# Fitting a minibinder to an OmpA-like domain

Our target was an OmpA-like domain-containing protein from a Flavobacteriales bacterium: MKVEQRNGKVYVSLEAELLFPSGSAIVDEKGRELLAQLGMVIAEQQDLEIIIEGHTDSDKLVSPNFPHNNWELSVLRATSVLEIIRDVPGVNPSILTASGRGEFHPVDESDKSRNRRIEVILAPKLDALFDLLED

We started from this 69-residue minibinder: MTAEELRRVFRRIYEEYESQGNLPGAMRAMKREIRRMRERGELSEETYRLFLRAYSLVLIEMVKFVLNQ

Modelled complex:
Amino acid sequence: MKVEQRNGKVYVSLEAELLFPSGSAIVDEKGRELLAQLGMVIAEQQDLEIIIEGHTDSDKLVSPNFPHNNWELSVLRATSVLEIIRDVPGVNPSILTASGRGEFHPVDESDKSRNRRIEVILAPKLDALFDLLED
Amino acid sequence: MTAEELRRVFRRIYEEYESQGNLPGAMRAMKREIRRMRERGELSEETYRLFLRAYSLVLIEMVKFVLNQ
């Protein structure tokens, strides 16, 4: 788990093994607890947008059943995470976006476990914070 | 208010509220200060960027606190 600031946004990077059983997009119990705690921080702020990005490693997933490939797996995993955060009391569902980026944005080409990850991006909504019509 | 004055204000807010275990309160106080600056026509690109950095750092600490319990 890694938390850092980039370009005015906070990036929470969670390796897939922290959230999902091997090969699964169903969040396990420890993953649910972790995401619920993150959701409580999100619920305390009134001026955030939240983007949840799924990422895979470069190993090709080819399956006759959904998810059929890494694109679909990455979206499905992001959606599963979104649903946990959405269910935390006080989180407004309209601030949440789930996105899948497949295998094409690795963070470490030599370490697949770091590439299999969910990124939760906490982004301040600048127009909501500063009403531009009042300037 | 200059960016250096604002940095000093944000540091004082953070230290006071963090010592009480109240990072959400620090965030609210910082937002209150930046709103006052906007209302007075004192907000500049530099002070705005300083606020975003302070916001992100407090938010990081709030996230770290809940995830490391």

First, the site. The binder's third helix lay along a hydrophobic groove, between target strands carrying Val3, Val10, Leu48 and Leu122 and a target helix carrying Leu34, Leu38 and Val41. Its second helix reached the target's polar rim, at Gln45 and Asp47, and a C-terminal patch around Leu129 and Phe130. All structures and outcomes here were computational predictions rather than measurements. Every mutation was in the binder, and each trial was built on, and compared with, the best design so far.

## The groove and the C-terminal patch

We began with F51Y/V63T. Phe51 had rested against target Leu129, and Val63 against target Val3 and Leu38. The pair ranked far lower than the start. Tyr51 held no lasting contact, and Thr63 kept only Val3. Both mutations brought a hydroxyl to a greasy surface, probably a poor match, though we could not divide the blame.

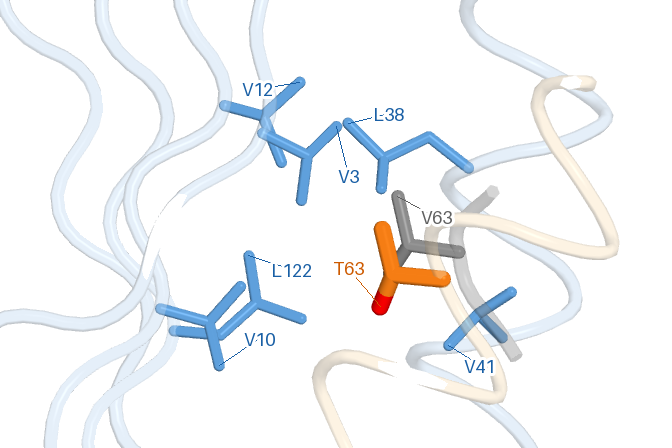
V63T near target Val3 and Leu38, with the old side chain in gray, the new one in orange and target residues in blue. Only one of the repeated predictions is pictured each time, with dashes for its possible hydrogen bonds; some don't hold up in repeat predictions, and the text doesn't count them.

Next came I34F/R38K, on the second helix. Ile34 had no regular partner, while Arg38 lay against target Phe130 and formed a salt bridge with Glu134. The ranking hardly moved, so we kept the starting design. Neither new side chain engaged the target consistently, which suggested that the arginine's contacts were dispensable here.

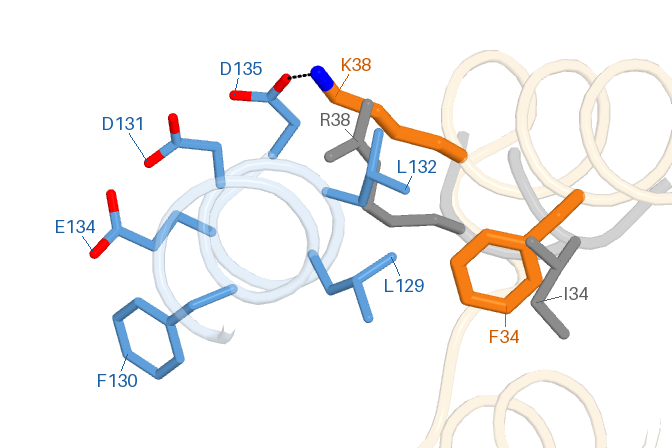
I34F/R38K beside target Phe130 and Glu134.

The third trial, Y48E/I60E/L67R, spanned the third helix. Tyr48 had touched target Leu126 and Phe130; Ile60, target Val3, Glu4, Gln5 and Val10; and Leu67, target Met1 and Leu34. The calculation strongly disfavored it. The binder could no longer be placed reliably, perhaps because three new charges would have had to shed water against largely nonpolar surfaces.

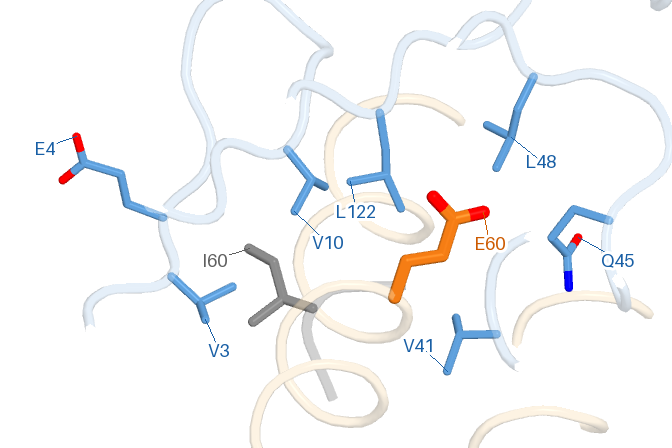
I60E, laid onto the earlier design's pose, near target Val3, Glu4 and Val10.

## The middle of the groove and its borders

With M27L/L59I, we changed Met27, which touched target Gln45, and Leu59, which sat among target Val10, Leu48 and Leu122. This variant ranked lower. Leu27 still met Gln45, but Ile59 exchanged Leu48 and Leu122 for Gln45. Isoleucine branches closer to the backbone than leucine, so its shape may have suited the pocket less well.

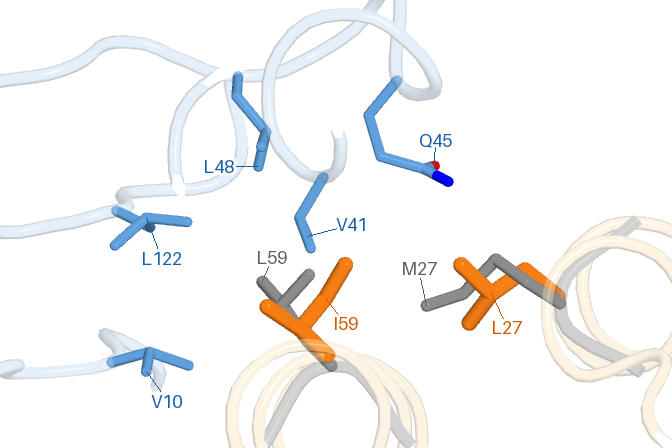
M27L/L59I with target Val10, Gln45, Leu48 and Leu122.

In L52M/Y55Q, the original Leu52 had contacted target Leu126. Tyr55 had hydrogen-bonded to target Asp47 and leaned on it, Leu48 and Pro124. The mutations were predicted to impair binding severely, and no trustworthy pose emerged. Glutamine may have been too short to reach the rim, although the methionine could also have contributed.

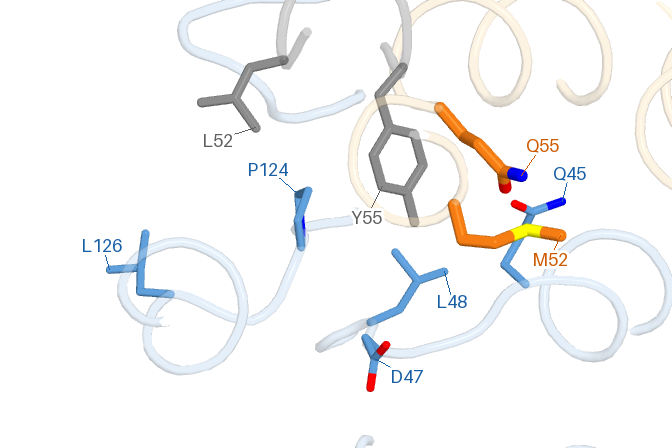
L52M/Y55Q near target Asp47, Pro124 and Leu126.

Y48W/L59M replaced the tyrosine against target Leu126 and Phe130, along with the leucine in the pocket. It ranked far lower. Met59 kept all three of leucine's partners, whereas Trp48 moved to target Leu129 and Leu132, and binder Lys31 lost its hydrogen bond to target Gln45. The larger ring may have disturbed the patch, or flexible methionine may have cost more to hold still.

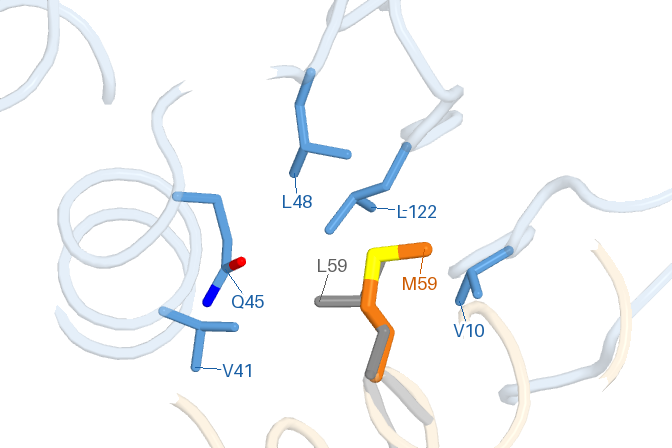
L59M among target Val10, Leu48 and Leu122.

What about K31E/L59D? Lys31 had made that hydrogen bond, a salt bridge to target Asp47 and a contact with target Leu129; Leu59 again began in its pocket. The pair was heavily disfavored, with no dependable placement. Glutamate plausibly repelled Asp47, and a short, charged aspartate would have been costly to bury.

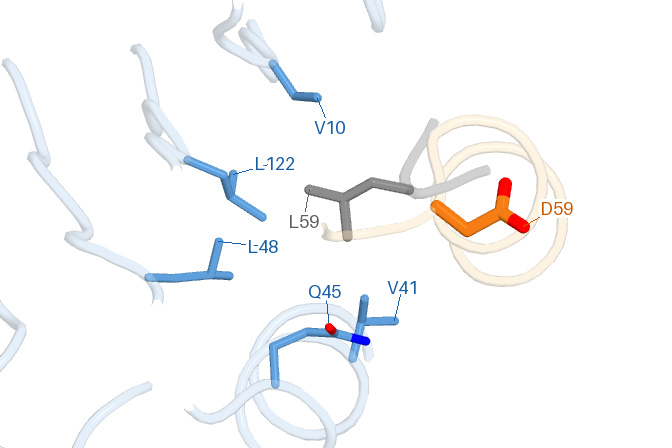
L59D with target Val10, Val41, Leu48 and Leu122.

I34Y/R38Y returned to the unengaged Ile34 and to Arg38, the partner of target Phe130 and Glu134. This time the design ranked far lower, and its position on the target was uncertain. Since I34F/R38K had given up the arginine's contacts harmlessly, I suspected trouble accommodating the tyrosines, or the loss of positive charge.

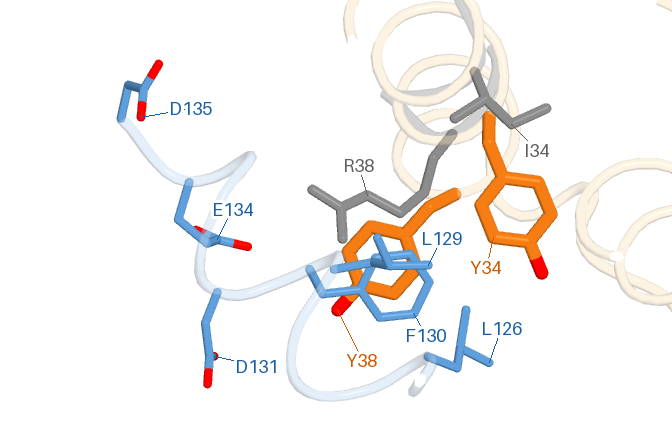
I34Y/R38Y near target Leu129, Phe130 and Glu134.

L43A/L59S shortened two leucines: Leu43, on a binder loop touching target Phe130, and Leu59, in the groove. A large loss of binding was predicted. There was no reliable complex to inspect, but removing hydrophobic surface from two separate patches was a likely cause.

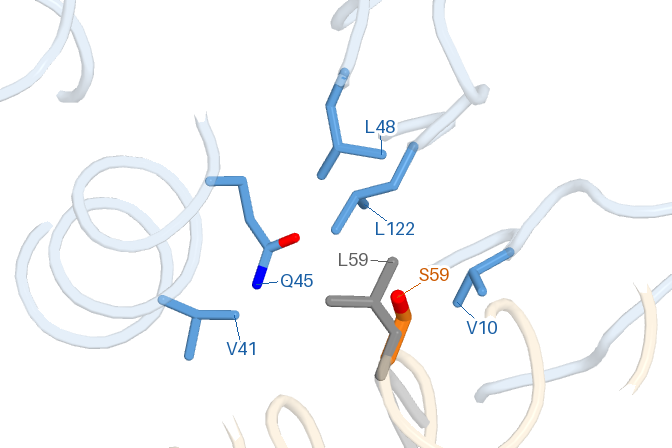
L59S facing target Val10, Leu48 and Leu122.

Then came R38Q/L59E, replacing the arginine paired with target Glu134 and the leucine beside target Val10, Leu48 and Leu122. The calculation disfavored this sharply and settled on no clear pose. An acid in the nonpolar pocket seemed the likelier problem. The starting sequence remained the best design so far.

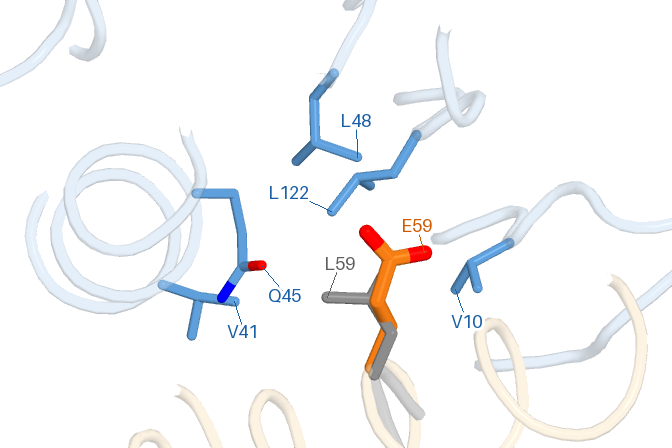
L59E near target Val10, Gln45, Leu48 and Leu122.

## The groove's walls and the neighboring surface

S56A/V66A put two alanines in the third helix. Ser56 had touched target Gln5 and hydrogen-bonded to the backbone of Gly8, while Val66 lay against target Gln37 and Val41. The pair ranked higher and became the best design so far. Ala56 nestled against Gln5 and Gly8, and Ala66 only grazed valine's former partners. Those contacts did not explain the gain; alanine's preference for helices may have helped.

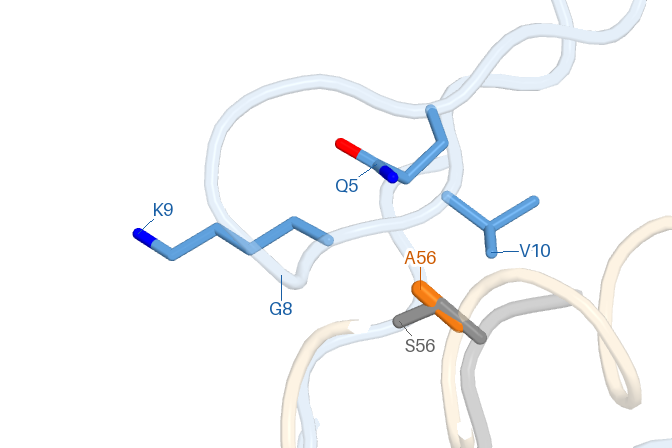
S56A beside target Gln5 and Gly8.

On that background we tried K31V/R35F/Q69F. Lys31 had engaged target Gln45, Asp47 and Leu129, Arg35 target Leu133, and the terminal Gln69 target Met1. These mutations were predicted to impair binding and were dropped. Val31 met only target Leu126, Phe35 found no stable partner, and Phe69 touched target Met1 and Val3. Binder Tyr55 also let go of Asp47, so the cost may have come from leaving the rim without polar partners.

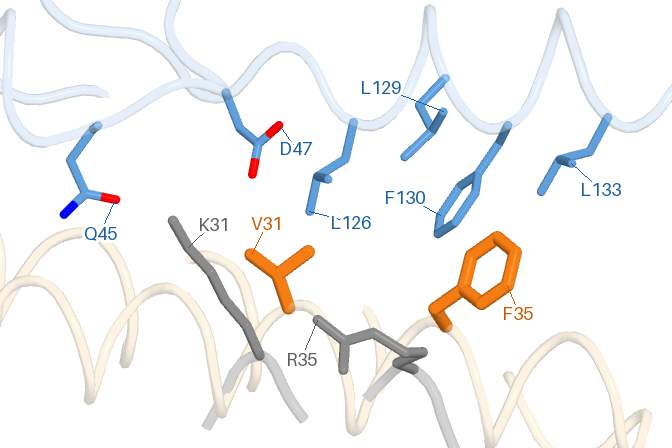
K31V/R35F with target Gln45, Asp47, Leu126 and Leu133.

E39R/I60A changed Glu39, which had no persistent target contact, and Ile60, which covered target Val3, Glu4, Gln5 and Val10. The calculation favored it, and we carried both mutations forward. Arg39 stayed unengaged and Ala60 kept only Val10, but the backbone of binder Leu57 gained a hydrogen bond to Gln5. A smaller side chain perhaps let the helix settle closer, though the charge reversal could also have mattered.

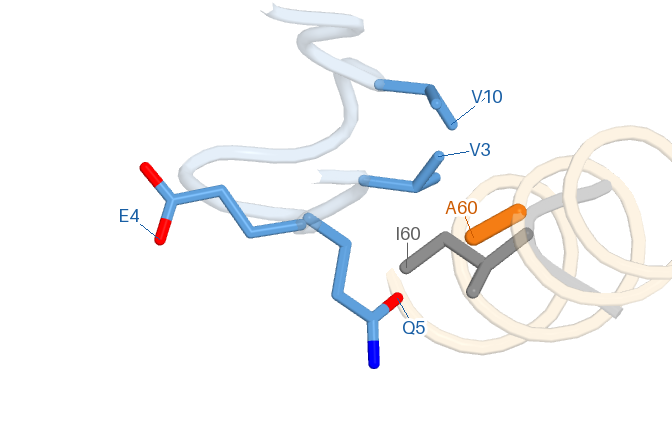
I60A against target Val3, Glu4, Gln5 and Val10.

## Along the floor of the groove

L59K/L67F altered the pocket leucine and Leu67, which by then contacted target Met1, Leu34, Gln37 and Leu38. It ranked far below the best design so far and gave no credible pose. Burying lysine's charge was probably expensive, and phenylalanine may have crowded the end of the groove.

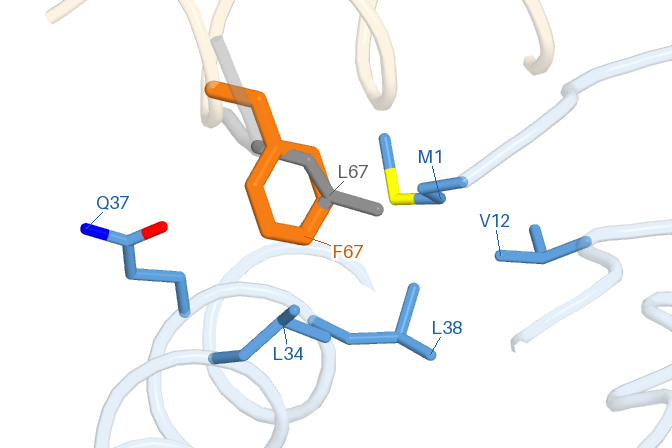
L67F among target Met1, Leu34, Gln37 and Leu38.

In L57R/L59R, arginines replaced Leu57, with its backbone bond to target Gln5, and Leu59, with its hydrophobic partners in the pocket. The variant ranked lower and was set aside. Arg57 merely brushed Gln5. Arg59 kept all of leucine's partners and hydrogen-bonded to target Gln45, while binder Lys31 lost its own bond there. Arginine's long stem may have partly imitated leucine, with its charged tip reaching the rim.

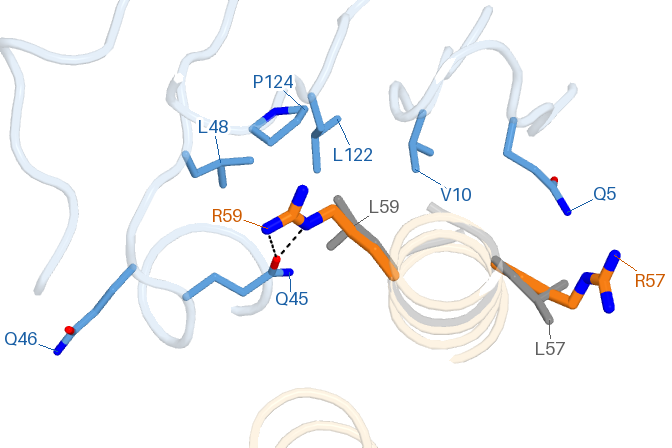
L57R/L59R with target Gln5, Val10, Gln45, Leu48 and Leu122.

## The polar rim and the C-terminal helix

P24R/Y55R also introduced two arginines. Pro24 had scarcely reached target Glu44, and Tyr55 had engaged target Asp47, Leu48 and Pro124. The pair was predicted to improve binding and became the best design so far. Arg24 formed a salt bridge with Glu44, and Arg55 hydrogen-bonded to the backbone of target Gln46, while binder Lys31 lost its bonds to the rim. Positive charge probably suited this acidic edge, although neither mutation was tested alone.

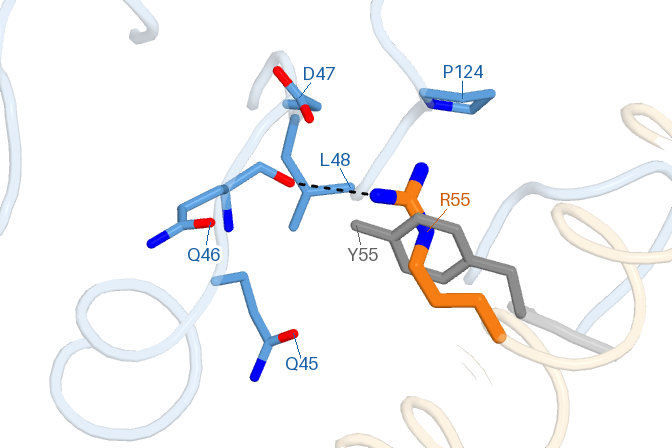
Y55R near target Gln45, Gln46 and Asp47.

That brought us to A3P/K31F/Y48L. Ala3, in the first helix, had no regular target contact; Lys31 now only skimmed target Gln45; and Tyr48 lay on target Ala128, Leu129 and Leu132. The combination ranked higher and was kept. Pro3 remained unengaged, Phe31 met target Leu129, Leu132 and Leu133, and Leu48 met target Phe130. Binder Ile34 and Arg35 also gained contacts with Leu133. With arginines now at the rim, position 31 may have been free to serve the hydrophobic patch, though the credit belonged to the set.

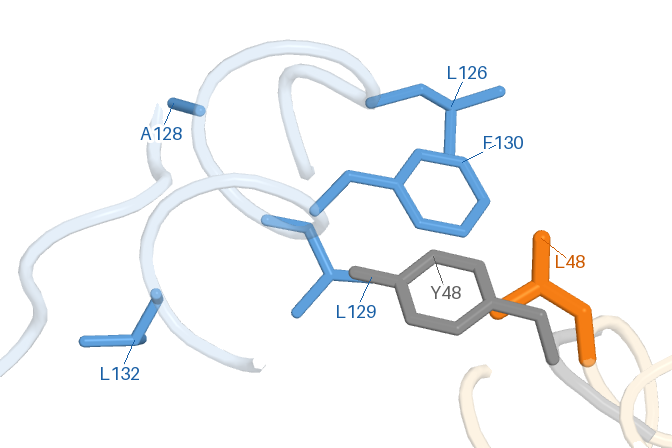
Y48L beside target Leu129, Phe130 and Leu132.

## The whole interface

The overall best design carried A3P/P24R/K31F/E39R/Y48L/Y55R/S56A/I60A/V66A. It ranked far higher than the start, and its interface was predicted with confidence.

Its sequence was: MTPEELRRVFRRIYEEYESQGNLRGAMRAMFREIRRMRRRGELSEETLRLFLRARALVLAEMVKFALNQ

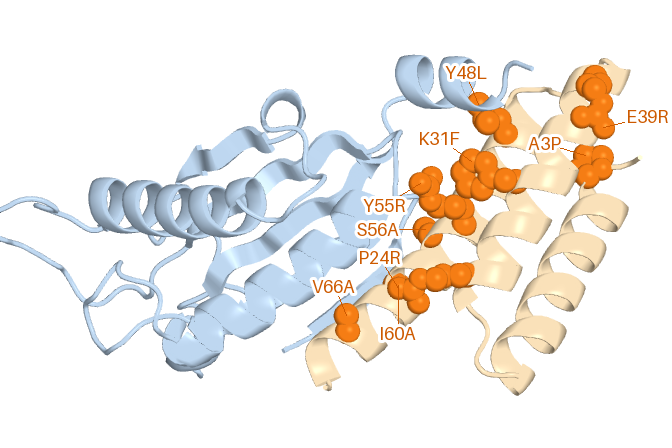
The final complex, with the target in pale blue, the binder in pale orange and side chains that differ from the start as orange spheres.

So what did this target want? In the groove, the predictions favored a hydrophobic stripe on the binder: Leu59 against target Val10, Leu48 and Leu122, followed by Val63 and Leu67 near target Leu38. Every trial replacing one of those three ranked lower, though always alongside other mutations. Beside the stripe, they favored small side chains, with alanine at binder positions 56, 60 and 66.

At the rim, they favored long, positive side chains: binder Arg24 paired with target Glu44, and in the final model binder Arg55 bonded to target Gln45 and Asp47. On the target's C-terminal helix, they favored nonpolar cover from binder Phe31, Leu43, Leu48 and Phe51.

The things to avoid, by these calculations, were polar or charged groups in the stripe, a change of shape at binder position 59, and giving up the rim's polar partners without supplying others.